# Editing a minibinder against a DUF2846 protein

The target is a DUF2846 domain-containing protein from Betaproteobacteria.

Target sequence: MNFTRRVLPLLAIVLLAGCASGVKHADMKSSMPTIKPGEGRIYFLRSSSMMGAAIQPTIMLDGQAVGQSMPGGFFYVDRPAGNYKVSGATEVERSLSLTLAAKEVKYVRSSISFGVVAGRVNFDLMESAAAEAELAGLAYTGGPKK

Starting binder: QSPEEEFNDMLDDIVERAKKKGNKDPEAFRKNLQKYAKPFVKLGKEKRKEFAAMMEKQFQNFLKELQ

Predicted complex (target, then binder):
């Protein structure tokens, strides 16, 4: 009653500072669904850098909105093996093509650079070890639709 | 010099250099830079120095894209 109920201000402060946008990848990884046969997984992640933080474009996969580029956040989708185009638009459209094999995990990092009237989103494929290390501290921002 | 004055000086310098390189909308560019680099004024002196160096690198890349 006392400490657990009265810890809310302190826990809320710590939680807001560390978990403002959701559960960390490190804390949810063991409960994530296994990848279905014939499918691969695509992570989308963005560093916690404050540079360009107000610029949070929608990320599209083959023209379908799948989430947002949010500082310190990540999400993922599972898709059949095949070829895909990641895109996002601010003052210009940027895109990245990738091939996804069955059971493969790909990691797409988004970042913001400055432009003339707004920031510009950039997409890069990350090597898996580096991506997993960065993901550990990132917050899940996805709302799985289905 | 306050962090706010340092910020404005940095922006003014970048905007003027972009104008000389052919940027035709310096007012819009300045507003974009303010939004992009808003956290600068809340950083300590050493972090502001690092931030400014990254801004310069981003600016040089931006100039290449203007071409």
């Amino acid at each position: 009653m006392n400490f657990t109920r009265r810890v809310l201000p302190l826990l809320a402060i710590v939680l807001l500072a560390g978990c403002a946008s959701g559960v960390k990848h490190a804390d949810m990884k063991s409960s994530m669904p296994t990848i279905k046969p014939g499918e691969g997984r695509i992570y989308f992640l963005r560093s916690s850098s404050m540079m360009g933080a107000a610029i949070q474009p929608t990320i599209m996969l083959d023209g379908q909105a799948v989430g947002q580029s949010m500082p310190g956040g990540f999400f993922y989708v599972d898709r059949p093996a095949g070829n895909y185009k990641v895109s996002g638009a601010t003052e210009v459209e940027r895109s990245l093509s990738l091939t996804l094999a069955a059971k493969e995990v790909k990691y797409v990092r988004s970042s913001i650079s400055f432009g003339v009237v707004a920031g510009r989103v950039n997409f890069d494929l990350m090597e898996s070890a580096a991506a997993e290390a960065e993901l550990a501290g990132l917050a899940y921002t996805g709302g799985p639709k289905k | 010099q306050s962090p706010e004055e340092e910020f404005n000086d940095m922006l003014d310098d970048i905007v003027e250099r972009a104008k000389k390189k052919g940027n035709k909308d310096p007012e819009a560019f300045r507003k974009n830079l303010q939004k992009y680099a808003k956290p600068f004024v809340k950083l300590g002196k050493e972090k502001r120095k690092e931030f400014a160096a990254m801004m310069e690198k981003q600016f040089q890349n931006f100039l290449k894209e203007l071409q």

All structures and outcomes here come from computed predictions, not from measurements.

## Helices 2 and 3

What does Asn32Phe do in the binder's second helix?

Result: It is predicted to improve binding greatly and becomes the incumbent, the best design so far. The starting binder has no reliable placement, whereas Phe32 settles against target Ile55, Phe114, Gly115, Val117, Ala118 and Gly119. These nonpolar and small loop residues probably suit a flat ring better than a polar amide.

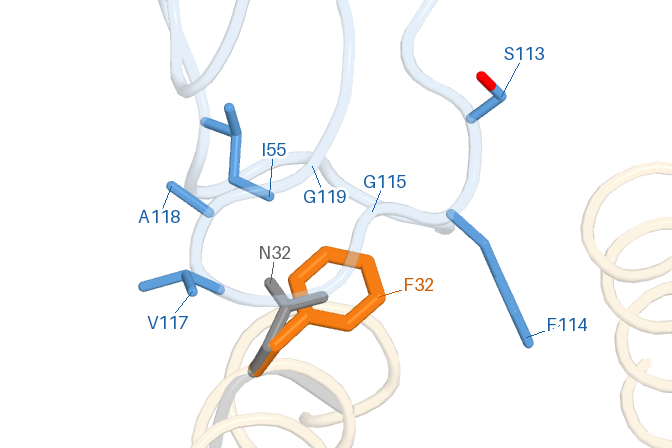
Asn32Phe (old side chain gray, new orange), with the old binder overlaid on the new pose and target residues including Ile55, Phe114 and Val117 in blue. Throughout, dashed lines are the polar contacts of just the one model drawn; the text follows the consensus of the predictions, so the two can differ.

What about Phe32Trp together with Tyr36Ser?

Result: This design comes out far behind in the prediction, with no dependable pose. The incumbent's Tyr36 contacts target Met51, Gly52, Ile112 and Phe114, and hydrogen-bonds to Ile112's backbone. Serine may be too short, or tryptophan too bulky; the pair cannot tell us which.

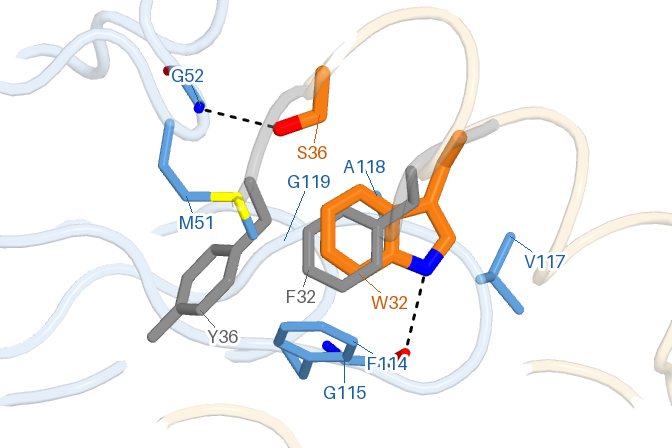
Phe32Trp and Tyr36Ser near target Met51, Gly52, Phe114 and Val117.

How does Gln58Glu fare in helix 3?

Result: It is expected to hurt badly. Gln58 rests against target Ser113 and Phe114, but with glutamate the binder's placement becomes uncertain. An added charge may be costly in this particular design.

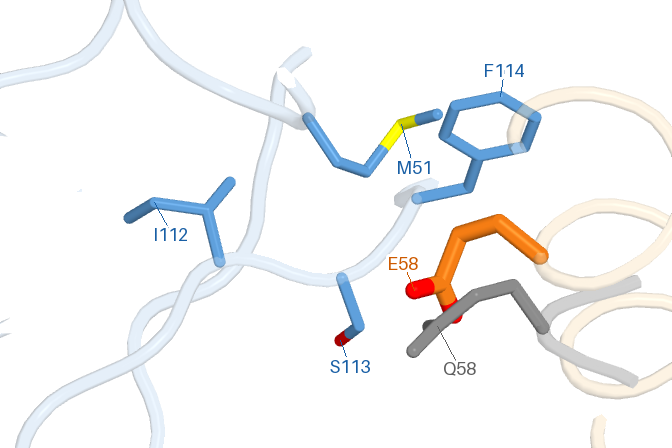
Gln58Glu beside target Ser113 and Phe114.

What happens with Met54Gly, one turn away?

Result: The edit is predicted to destabilize the complex severely. It removes a side chain lying against target Met51, and no convincing pose remains.

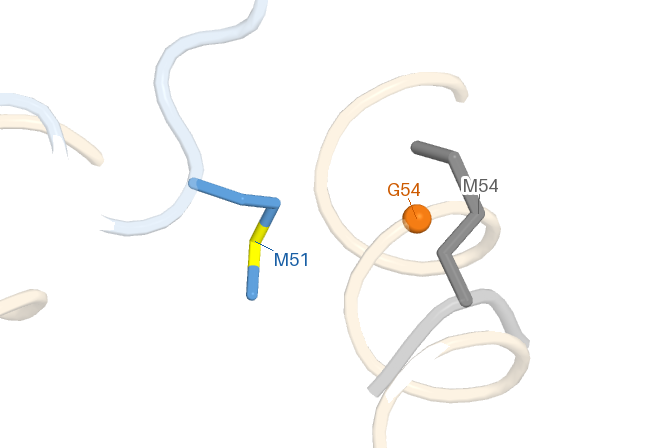
Met54Gly beside target Met51.

Back in helix 2, what does Phe32Val do?

Result: The design falls far behind in the prediction and has no clear placement. Valine is nonpolar but probably cannot span the target surface from Ile55 to Gly119 as the ring does. With asparagine and tryptophan also trailing, shape seems to matter here.

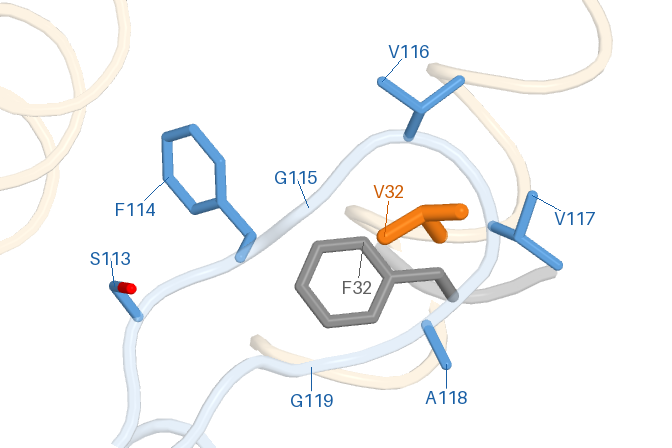
Phe32Val beside target residues Ser113 through Gly119.

## The loop at position 23 and the helical face

How does the loop edit Asn23Leu fare?

Result: It is expected to help and is carried forward. Both side chains only graze target Val116. Leucine may better suit that nonpolar neighbour, but the contacts do not explain the gain.

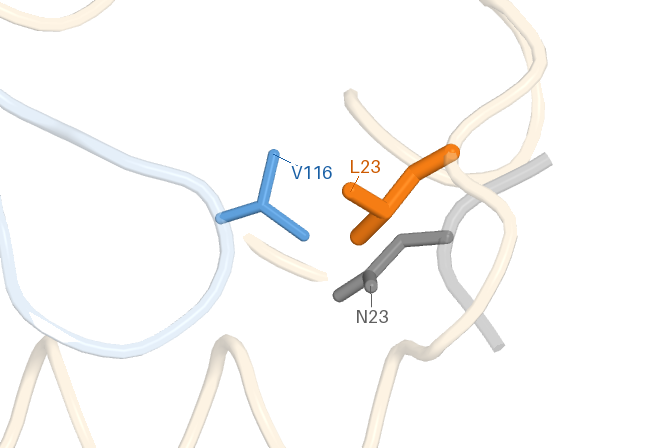
Asn23Leu near target Val116.

With Leu23 in place, what does Met54Gly do?

Result: The prediction is about level, so the incumbent stays. Contact with target Met51 fades, while binder Gln58 gains hydrogen bonds to the backbones of target Ile112 and Phe114. Binder Phe29 and Tyr36 lose their backbone bonds to target Val116 and Gly52, respectively, and binder Lys35 leaves target Ala54. These shifts may cancel; the edit's effect apparently depends on the surrounding sequence.

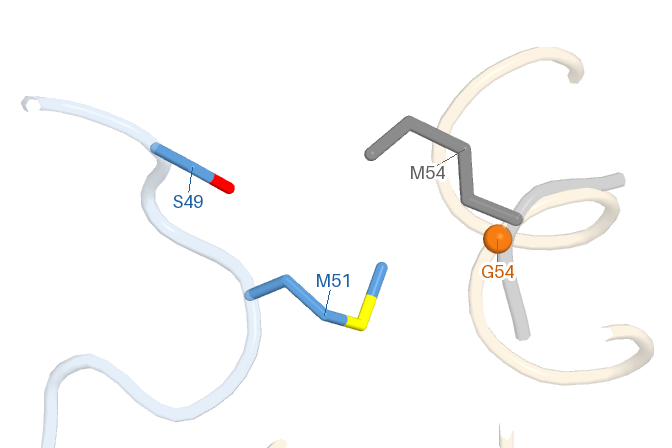
Met54Gly near target Ser49 and Met51.

What about Phe59Met in helix 3?

Result: Predicted binding is essentially unchanged, and the edit is not kept. Either residue rests on target Phe114, suggesting that this contact does not require a binder ring.

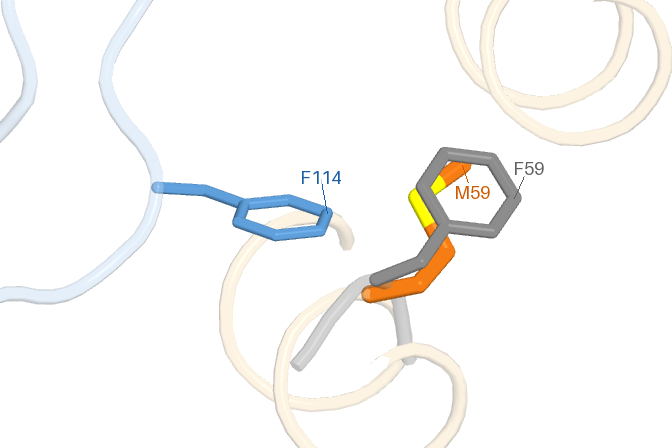
Phe59Met beside target Phe114.

How do Val41Ile and Gln58Glu fare together?

Result: They roughly tie with the incumbent in the prediction and are set aside. Neither residue at 41 keeps a target contact, and Glu58, like glutamine, meets target Met51 and Phe114. Binder Phe51 picks up target Met50, but Lys35 loses target Ala54, and Tyr36 loses its hydrogen bonds to target Gly52 and Ile112. Glutamate seems tolerable in this setting.

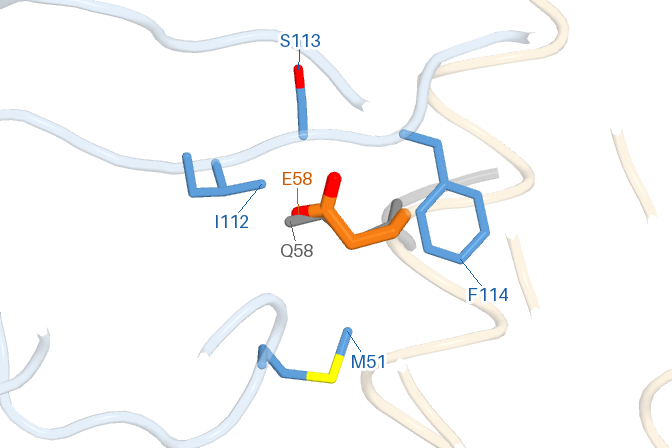
Gln58Glu near target Met51 and Phe114.

What does Tyr36Arg do?

Result: It is predicted to impair binding sharply. The binder has no reliable pose without the ring that lay among target Met51, Gly52, Ile112 and Phe114. Flexible, charged arginine is probably a poor match for this largely nonpolar site.

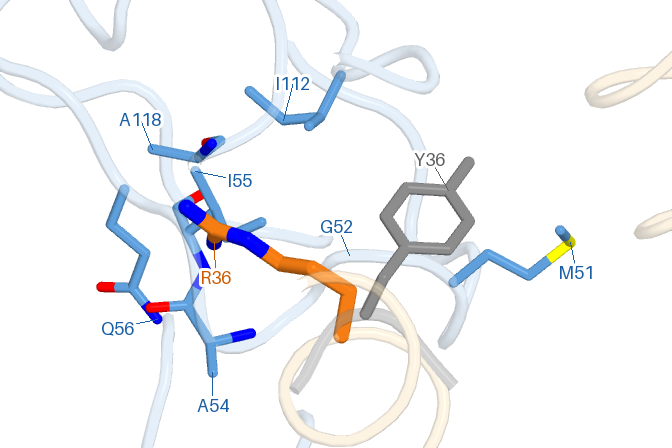
Tyr36Arg overlaid on the earlier pose, near target Met51, Gly52 and Ile112.

What happens when Lys35Ile accompanies Gln58Glu?

Result: The pair is predicted to stabilize the complex, and both edits join the incumbent. Ile35 only brushes target Ala54 and Ile55, where lysine made fuller contact, while position 58 stays against target Met51 and Phe114. Removing a charge beside nonpolar residues might help, but neither edit can take sole credit.

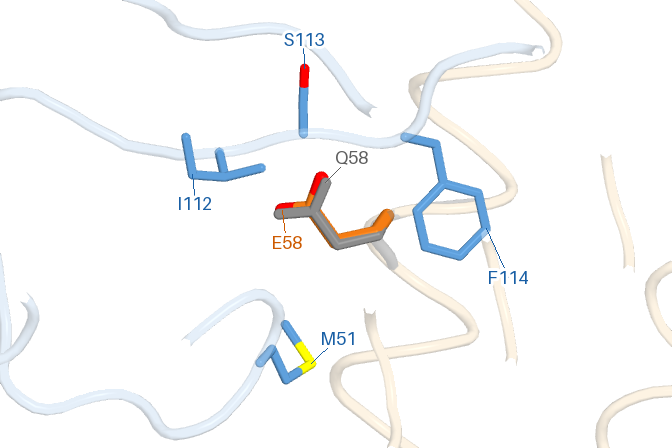
Gln58Glu near target Met51 and Phe114, with the old binder overlaid on the new pose.

What if Ile35Lys restores the lysine, alongside Glu4Ala in helix 1?

Result: The design comes out behind in the prediction. Lys35 regains fuller contact with target Ala54 and Ile55, and position 4 loses a glancing touch on target Pro9. This fits a preference for isoleucine at 35, though Glu4Ala could contribute.

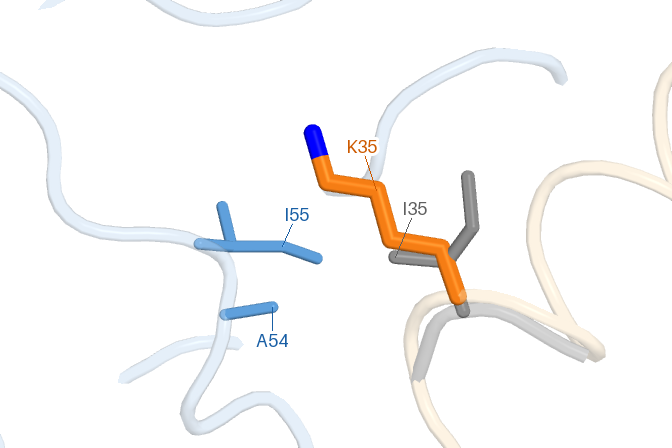
Ile35Lys beside target Ala54 and Ile55.

## Around target Met50, Met51 and Phe114

How do Phe7Arg and Met55Gly fare?

Result: They are expected to hurt greatly, leaving the pose uncertain. Met55 lies against target Met51 and Phe114, and glycine offers no side chain in its place. Phe7 has no lasting target contact, but arginine might disturb the binder's own fold. Either edit could be responsible.

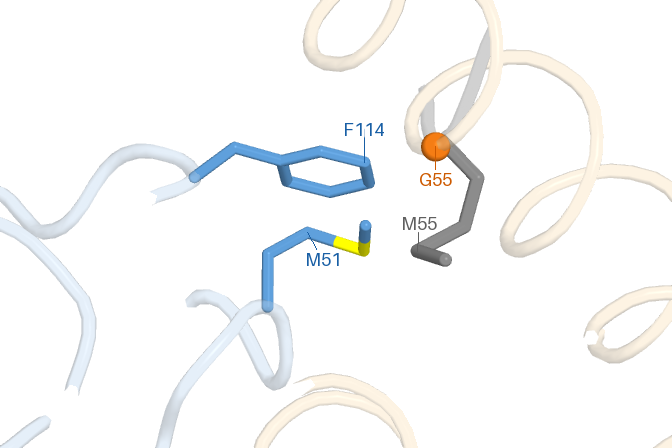
Met55Gly near target Met51 and Phe114.

What does the loop edit Leu43Trp do?

Result: It is predicted to impair binding severely. Both residues contact target Met50, so the contacts leave the drop unexplained. The larger side chain may fit the loop poorly.

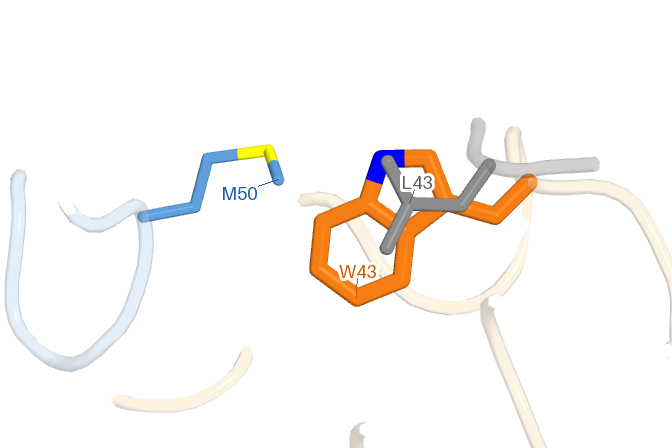
Leu43Trp beside target Met50.

What about Met54Gly and Phe59Met together?

Result: This design comes out ahead in the prediction and becomes the incumbent. Positions 54 and 59 now only skim target Met51 and Phe114, respectively, while binder Glu58 gains contact with target Ser113. Less bulk may let helix 3 settle differently. Each edit alone was neutral on the previous incumbent, so the gain may depend on their pairing, or on Ile35 and Glu58.

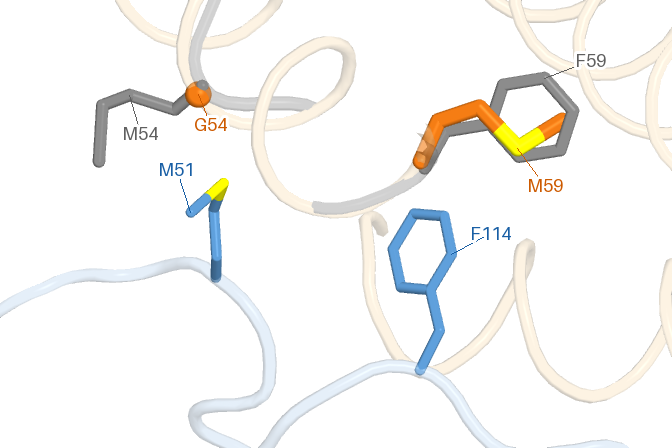
Met54Gly and Phe59Met near target Met51 and Phe114.

What happens with Leu43Lys and Glu58Lys?

Result: Together they are predicted to destabilize the complex greatly, and no trustworthy pose emerges. In the incumbent, Leu43 meets target Met50, and Glu58 meets target Ser113 and Phe114. A charge beside methionine, the charge reversal at 58, or both could be to blame.

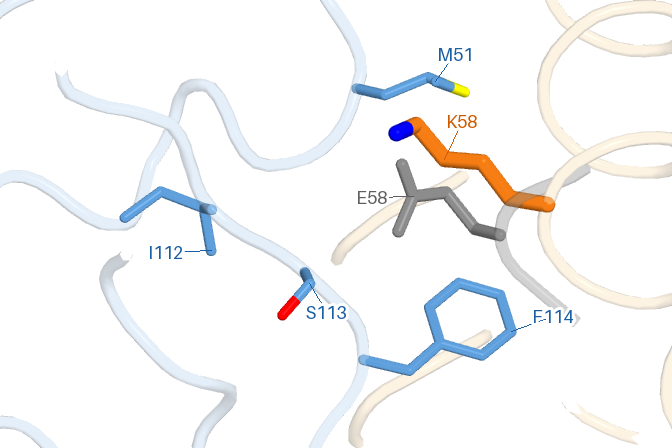
Glu58Lys overlaid on the earlier pose, near target Ser113 and Phe114.

## The whole interface

The best design carries Asn23Leu, Asn32Phe, Lys35Ile, Met54Gly, Gln58Glu and Phe59Met. It comes out far ahead of the start in the prediction, with a confidently modelled interface.

Final binder: QSPEEEFNDMLDDIVERAKKKGLKDPEAFRKFLQIYAKPFVKLGKEKRKEFAAGMEKEMQNFLKELQ

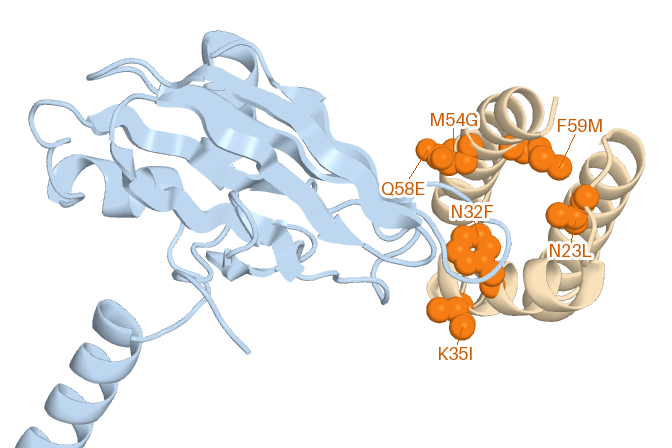
The final complex, with the target pale blue, the binder pale orange and side chains that differ from the start as orange spheres.

The predictions favor a nonpolar binder face around target Phe114 and the neighbouring loops. Position 32 does best with phenylalanine, and position 36 with tyrosine, which combines packing with hydrogen bonding to the target backbone. Binder Ile14, Phe29, Leu33, Met55 and Phe62 also surround Phe114, while Pro39, Leu43 and Phe51 cover target Met50. Binder Phe29 makes a backbone hydrogen bond with target Val116, and Glu65 forms a salt bridge with target Arg120, though neither binder position was edited.

At the edges, the predictions favor leucine at 23 and probably isoleucine at 35. Gly54, Glu58 and Met59 are favored only in combination with other edits. They argue against valine at 32, arginine at 36 and tryptophan at 43. Paired edits also cast doubt on tryptophan at 32, serine at 36, arginine at 7, glycine at 55 and lysine at 43 or 58.